Nanobody edits against a sponge death domain-containing protein

A loop aspartate, set beside a helical patch of methionines and valines, marked the binding site on this death domain-containing protein from Amphimedon queenslandica. Glutamates lay along another edge of the patch.

Target sequence: MESHLDSRPSLAELMREVCLTAEWHHIGVMLDLDPDKLNAIHHSTTSVSDKTSDMYKLWLDSKPQATRRQLVEVLESMDLNRKALDYKKYLKGKITSFA

Starting nanobody: DVQLVESGGGLVQPGGSLRLSCAASESGYFSRIMAWYRQGPGEQRELVAVISLAGNTLYADSVKGRFTISRDNAKNMVYLLMSNLRPEDTAVYYCNRNSNGPWGQGTQVTVSS

Backbone model:
């Protein structure tokens, strides 16, 4: 069942379930986000958590067709398979919880 | 159903260059993200380079500055230009859209004097 993967995530969901550290900038690059805006986030004086939030917000605001599947594909291509698996497990649990 | 065909490998001396190519049997297989992976003797398969649909690239630190991933979306081809090759680059090289398979046969690169 892949229907949740083709839907748009919320920022709160991403911050809770796909917590990033060093990977946030590279993931932003592979989501094809504006490199000037990514560089501005990178060089800010904010925490890594705030930078991750800013990158996800940039993604969701600039890509109206953003889907969970797109993020999973980026994670899997970059060999971040544990994060991809955990996110997919959360999404399956979300379906089970509402049924 | 999709066959991935890697080619361009061979035996090369240290400092040499090779250009690897990747084709898929179906154009729809080439997704937004394509990557090269490699598996050396007794090693786990590792990411080498990744390229987005728009052409943005990332590289493993071990190959940064020496390898270049590129793609030709019109031809459904992905390439890896390897320069200044070292013995530690010896591996079977694979292309894929993710690290989980399915895998092609790969192409062997051997760097030896």
């Amino acid at each position: 069942m892949e229907s949740h993967l083709d839907s748009r995530p919320s920022l709160a969901e991403l911050m809770r379930e796909v917590c990033l550290t060093a990977e946030w900038h590279h993931i932003g690059v592979m989501l094809d986000l504006d490199p000037d805006k990514l560089n501005a986030i990178h060089h800010s004086t904010t925490s890594v958590s705030d930078k991750t939030s800013d990158m996800y917000k940039l993604w969701l605001d600039s890509k109206p067709q953003a889907t969970r599947r797109q993020l999973v594909e980026v994670l899997e291509s970059m060999d971040l398979n544990r994060k991809a698996l955990d996110y997919k497990k959360y999404l399956k649990g979300k379906i089970t919880s509402f049924a | 159903d999709v066959q991935l065909v890697e080619s361009g490998g061979g035996l090369v001396q240290p400092g040499g260059s090779l250009r690897l190519s990747c084709a898929a049997s179906e154009s729809g297989y080439f997704s937004r993200i394509m990557a090269w992976y490699r598996q050396g003797p007794g090693e786990q398969r590792e990411l080498v380079a990744v390229i987005s649909l728009a052409g943005n690239t990332l590289y493993a630190d071990s190959v940064k500055g020496r390898f270049t991933i590129s793609r030709d979306n019109a031809k459904n081809m992905v390439y890896l230009l390897m320069s200044n090759l070292r013995p530690e680059d010896t591996a079977v090289y694979y292309c894929n859209r993710n690290s989980n398979g399915p895998w092609g046969q790969g192409t062997q690169v051997t760097v030896s004097s």

Numbering is sequential along each chain, not by an antibody scheme. All structures and changes in binding described here were predicted, never measured. Each mutant was made from the incumbent, the best design so far, and compared with it. Edited residues are always the binder's.

Mutant 1. Ser52Phe replaced a CDR2 serine that hydrogen-bonded to target Asp32. The mutant was predicted to bind far less avidly than the starting design, and it had no reliable pose. Phenylalanine cannot donate that bond, and its ring probably crowded the aspartate.

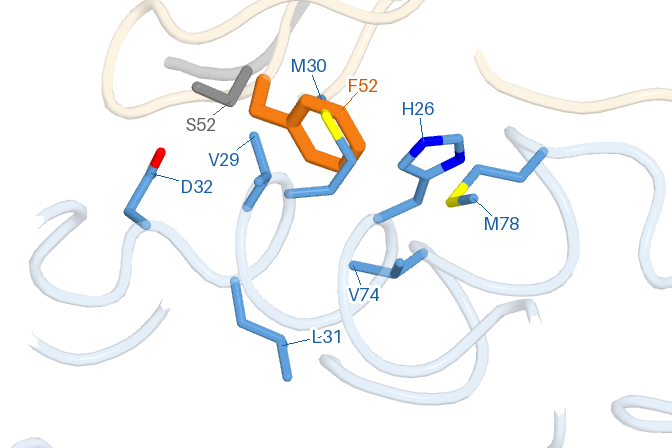
Ser52Phe laid onto the incumbent's pose near target Met30 and Asp32, with the old side chain gray, the new one orange and target residues blue. Only one of the repeated predictions is pictured each time, with dashes for its possible hydrogen bonds; some don't hold up in repeat predictions, and the text doesn't count them.

Mutant 2. Ile33Arg, Asn56Leu and Leu58Gln came together. In CDR1, Ile33 had packed against target Met30, Val74 and Ser77. In CDR2, Asn56 had touched target Val29 and hydrogen-bonded to Asp32, while Leu58 lay against target His26, Met30 and Met78. By the model's account, the edits likely diminished binding greatly. No placement was dependable. Putting polar groups on the greasy patch and a hydrocarbon beside the aspartate plausibly mismatched both surfaces.

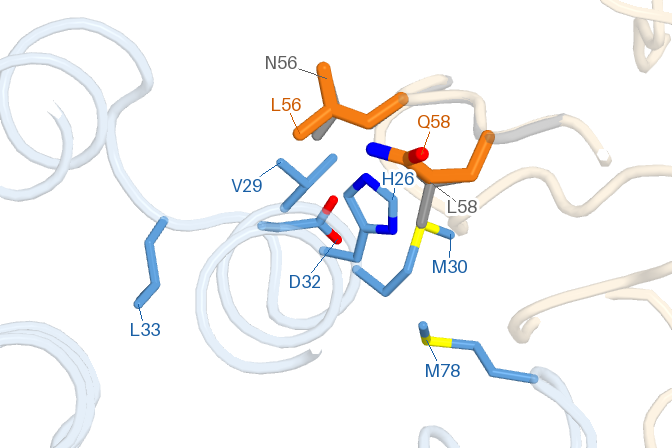
Leu58Gln and Asn56Leu on the incumbent's pose, with target Met30, Asp32 and Met78.

Mutant 3. Leu58His changed the leucine on the methionines, while Asn98Ala and Ser99Tyr changed CDR3. Asn98 had rested on target Glu76, and Ser99 had hydrogen-bonded to the Glu76 backbone and target Asn81. Following these edits, the binder was expected to hold less tightly. Its pose was uncertain, so the loss could not be traced to any one edit.

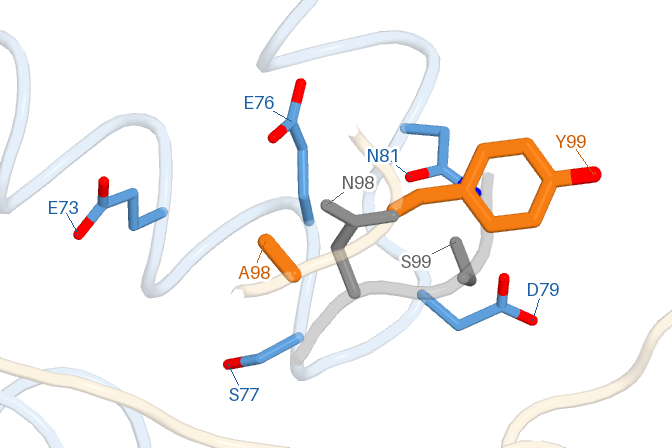
Ser99Tyr and Asn98Ala near target Glu76 and Asn81.

Mutant 4. Arg32Ser, Ile33Val and Ser99Gly each shortened a side chain. Binder Arg32 had only grazed target Met30, Leu31, Asp32 and Gln70, Ile33 had sat on the hydrophobic patch, and Ser99 had bonded to target Glu76 and Asn81. With these swapped in, the nanobody ended up a weaker predicted binder, with no settled pose. Thinner packing or a floppier CDR3 may have contributed.

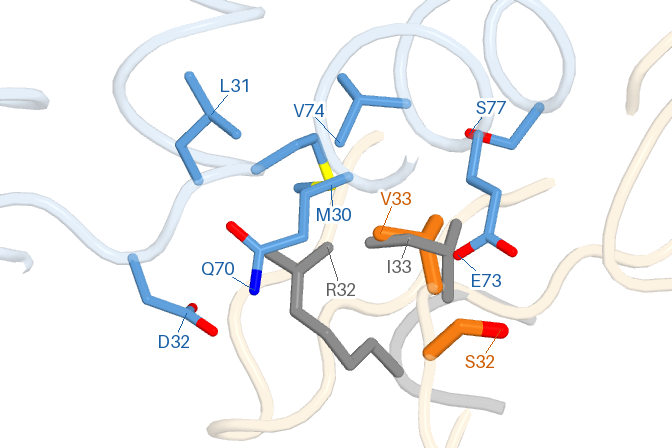
Ile33Val and Arg32Ser near target Met30, Glu73 and Val74.

Mutant 5. Ser99Asp alone altered the serine that bonded to target Glu76 and Asn81. Where this edit was made, predicted affinity slipped. The model found no convincing arrangement, but repulsion was a likely cause, since the new carboxylate would have sat near target Glu76 and Asp79.

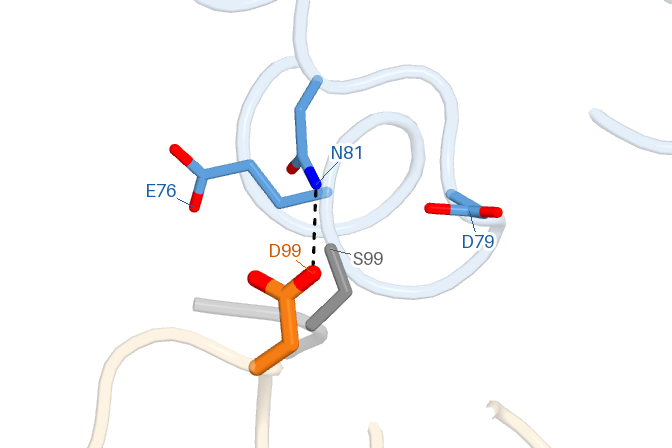
Ser99Asp with target Glu76, Asp79 and Asn81.

Mutant 6. Ile33Leu, Ser52Glu and Asn100His changed the isoleucine on target Met30, Val74 and Ser77, the serine bonded to target Asp32, and a CDR3 residue that just brushed target Glu76 and Asn81. This binder was expected to bind much less avidly than the incumbent, and it lacked a trustworthy pose. Glu52 was the main suspect, as it set one acid against another.

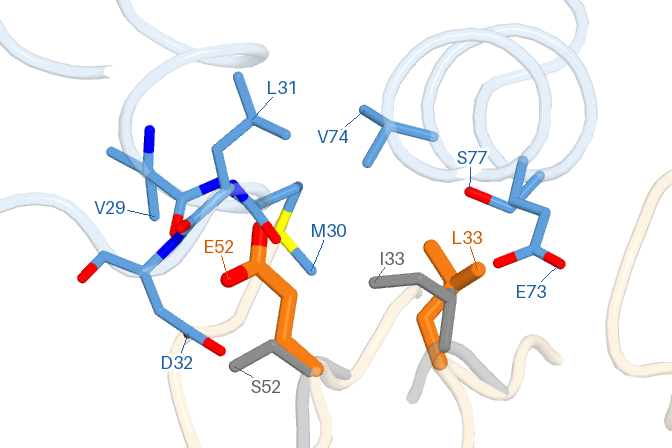
Ile33Leu and Ser52Glu on the incumbent's pose, with target Asp32 and Val74.

Mutant 7. Val50Thr and Leu58Tyr edited CDR2, where Val50 had packed against target Met30, and Leu58 against target His26, Met30 and Met78. According to the model, the pair likely enhanced binding, and the mutant became the incumbent. Thr50 kept its Met30 contact and hydrogen-bonded to the target's Ser77 backbone, while Tyr58 covered the methionines and bonded to the Met78 backbone. Binder Arg32 gained a salt bridge to target Glu73 and framework Leu47 reached target Ser77 and Asp79, though framework Tyr37 lost its bond to Ser77 and CDR3 loosened on Glu76. Both new residues added a hydroxyl while keeping nonpolar surface, which probably suited a greasy patch bordered by free backbone carbonyls.

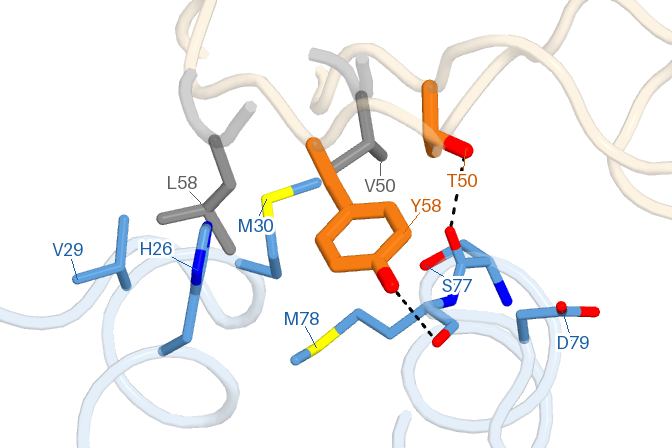
Leu58Tyr and Val50Thr with target Met30, Ser77 and Met78.

Mutant 8. Asn98Pro replaced an asparagine that now hardly reached target Glu73 and Glu76. After this edit, the binder was predicted to hold more tightly, and it took over as incumbent. Pro98 packed against target Glu76 and Ser77, although binder Leu47 left Ser77. The ring probably fitted the helix surface and may also have stiffened CDR3.

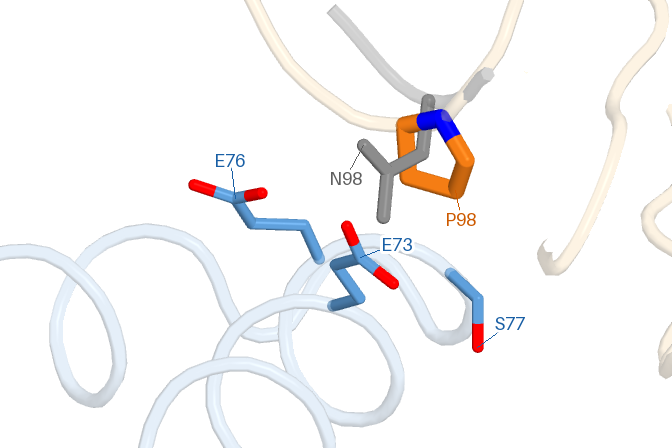
Asn98Pro with target Glu73, Glu76 and Ser77.

Mutant 9. Ile33Leu, Ile51Val and Pro98Leu were combined. Ile33 had lain against target Val74 and Ser77, Ile51 had skimmed target Met30, and Pro98 had rested on target Glu76 and Ser77. With these swapped in, the nanobody was predicted to bind about like the incumbent, which stayed. Both leucines kept the earlier contacts and also reached target Glu73, while Val51 made no lasting contact. Positions 33 and 98 seemed to tolerate some variation in nonpolar shape.

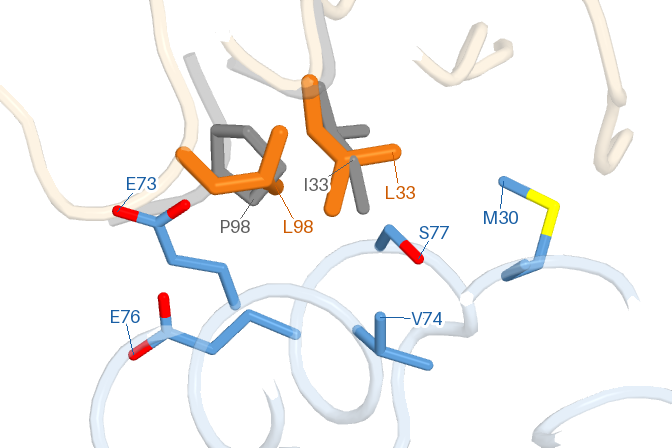
Ile33Leu and Pro98Leu with target Glu73, Val74 and Ser77.

Mutant 10. Leu53Ala, Tyr58Met and Ser99Pro came together. Leu53 had barely met target Asp32, Tyr58 had covered target His26, Met30 and Met78, and Ser99 had only brushed target Glu76. Here computed affinity fell steeply, and no pose could be trusted. Losing the tyrosine ring or constraining the backbone with a second consecutive proline might have been responsible.

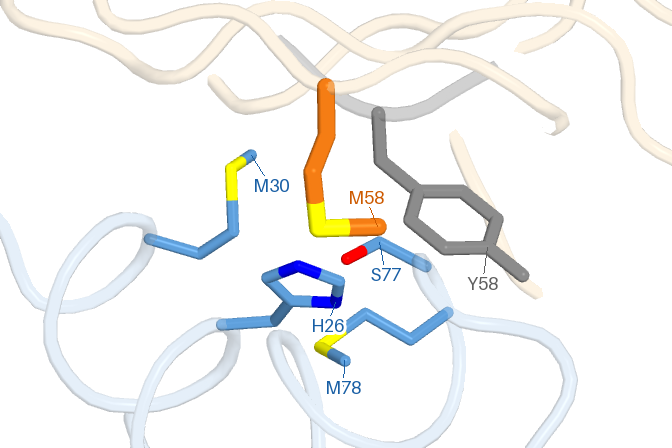
Tyr58Met with target His26, Met30 and Met78.

Mutant 11. Ser31Lys, Arg32His and Ser99Asn edited CDR1 and CDR3. Ser31 had no stable contact, Arg32 had formed a salt bridge with target Glu73, and Ser99 had grazed target Glu76. The mutant was expected to bind more avidly and replaced the incumbent. Asn99 packed against target Glu76 and hydrogen-bonded to Asn81. Lys31 stayed clear and His32 hardly touched target Glu73, but binder Arg97 took over the salt bridge. A neutral amide plausibly suited this acidic edge better than the similarly shaped aspartate of mutant 5, though its share of the gain was not isolated.

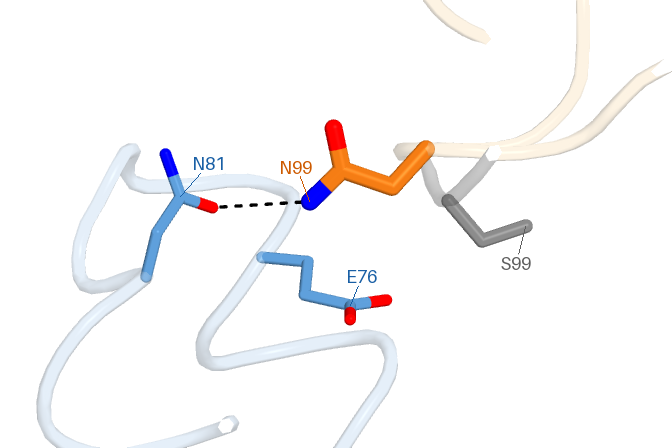
Ser99Asn with target Glu76 and Asn81.

Mutant 12. Thr50Phe and Arg97Tyr replaced the threonine bonded to the target's Ser77 backbone and the arginine paired with target Glu73. The model suggested that binding was sharply diminished, and offered no firm pose. Neither polar interaction could persist as before, and phenylalanine may have been too bulky for position 50.

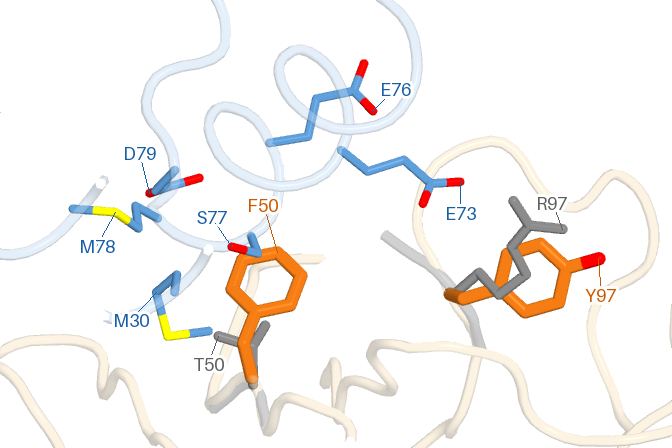
Thr50Phe and Arg97Tyr on the incumbent's pose, with target Glu73 and Ser77.

Mutant 13. Ala54Ser, Asn56Asp and Arg97Pro were made together. Ala54 had packed against target Asp32 and bonded to it through its own backbone, Asn56 had bonded to Asp32 and the target's Val29 backbone, and Arg97 had paired with target Glu73. Following these edits, the binder was predicted to hold far less tightly, with its placement unresolved. Asp56 probably turned a hydrogen-bond donor into a repelling charge, while Pro97 could not form the salt bridge.

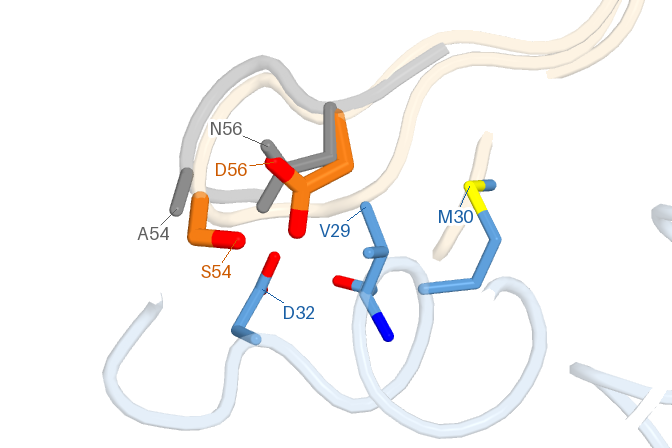
Asn56Asp and Ala54Ser on the incumbent's pose, with target Val29 and Asp32.

Mutant 14. Ile33Leu and Ser52Tyr changed the isoleucine on target Val74 and Ser77 and the serine bonded to target Asp32. With both swapped in, the nanobody ended up a much weaker predicted binder, lacking a credible pose. Leu33 had been tolerated in mutant 9, so Tyr52 was the likelier cause. Even with a hydroxyl, a large residue apparently did not fit there.

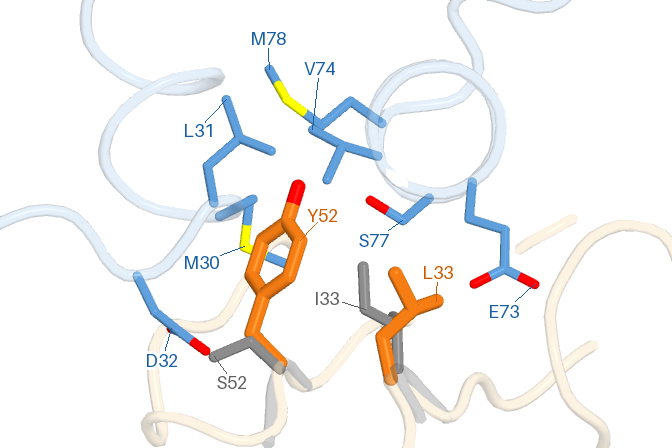
Ser52Tyr and Ile33Leu on the incumbent's pose, with target Asp32 and Val74.

Mutant 15. Ile33Leu came with two reversions, Tyr58Leu and Asn99Ser. Ile33 had touched target Val74 and Ser77, Tyr58 had covered the methionines and bonded to the target's Met78 backbone, and Asn99 had engaged target Glu76 and Asn81. Where these edits were made, modelled affinity dropped greatly. Leu33 kept only Val74, Leu58 packed without the hydrogen bond, and Ser99 bonded to target Glu73 and Glu76 instead of Asn81. Binder Thr50 and Thr57 lost their bonds to target Ser77 and His26, and binder Arg97 came near the like-charged target Arg69. The interface seemed to have shifted as its polar anchors went.

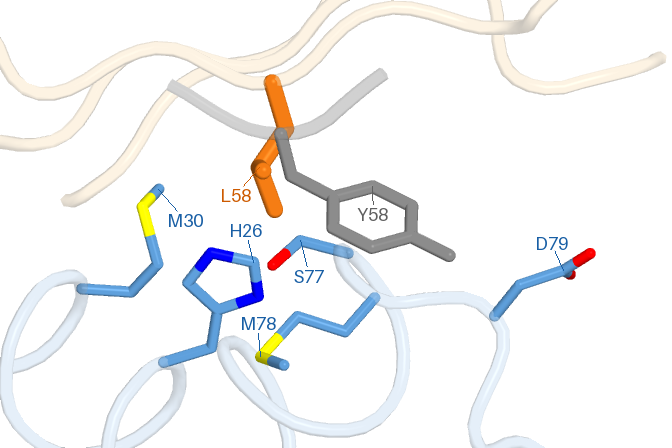
Tyr58Leu with target Met30 and Met78.

Mutant 16. Leu53Gln and Arg97Ile replaced a leucine that skimmed target Asp32 and the arginine paired with target Glu73. This binder was expected to bind less avidly than the incumbent. Gln53 remained marginal, and Ile97 made no persistent contact. Binder His32 gained a hydrogen bond to Glu73, which apparently did not make up for the salt bridge.

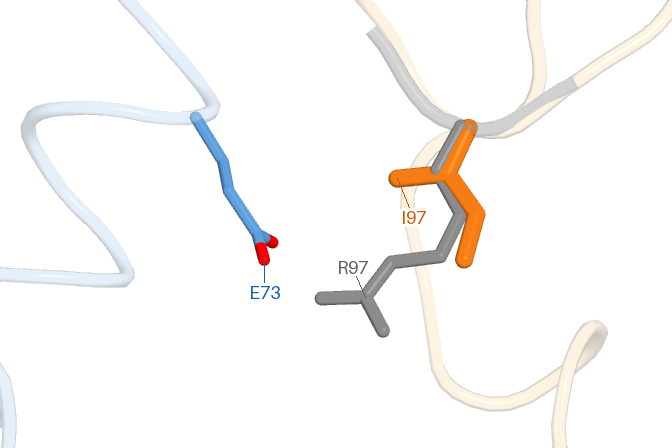
Arg97Ile with target Glu73.

Mutant 17. Tyr58Leu and Pro98Ile changed the tyrosine on target Met30 and Met78 and the proline on target Glu76 and Ser77. In the model, the pair likely diminished binding. Ile98 kept the proline's contacts, and Leu58 packed against target His26 and the methionines but could not bond to the Met78 backbone. As in mutant 15, binder Thr50 lost its Ser77 bond and Arg97 approached target Arg69, suggesting that Tyr58 helped hold the wider interface in register.

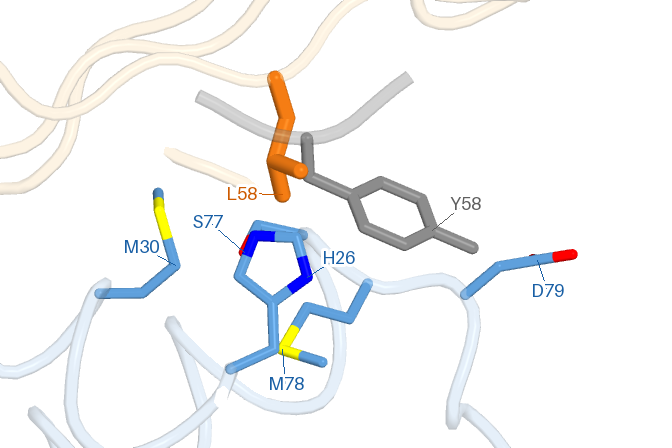
Tyr58Leu with target His26, Met30 and Met78.

The best design overall was mutant 11, which carried Ser31Lys, Arg32His, Val50Thr, Leu58Tyr, Asn98Pro and Ser99Asn. It was predicted to bind far better than the starting nanobody, and its interface was modelled with confidence.

Final nanobody: DVQLVESGGGLVQPGGSLRLSCAASESGYFKHIMAWYRQGPGEQRELVATISLAGNTYYADSVKGRFTISRDNAKNMVYLLMSNLRPEDTAVYYCNRPNNGPWGQGTQVTVSS

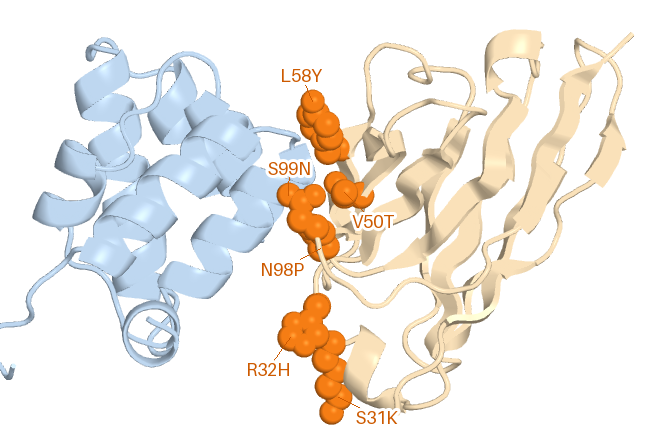
The whole final complex, with the target pale blue, the binder pale orange and side chains that differ from the start as orange spheres.

The predictions favored small, neutral hydrogen-bond donors around target Asp32, supplied by binder Ser52, Asn56 and the backbone of Ala54. On the hydrophobic patch, they favored an aliphatic residue at binder position 33 against target Val74, with Thr50 and Tyr58 combining packing with bonds to the backbone of target Ser77 and Met78. Along the acidic edge, they favored binder Arg97 opposite target Glu73, proline or perhaps leucine at 98 against target Glu76 and Ser77, and a neutral amide at 99 reaching target Asn81.

They disfavored acids at binder positions 52, 56 and 99, aromatic rings at 50 and 52, and giving up Tyr58 or Arg97. Only Ser52Phe, Ser99Asp and Asn98Pro were tried alone, so the other preferences were inferred from combined edits.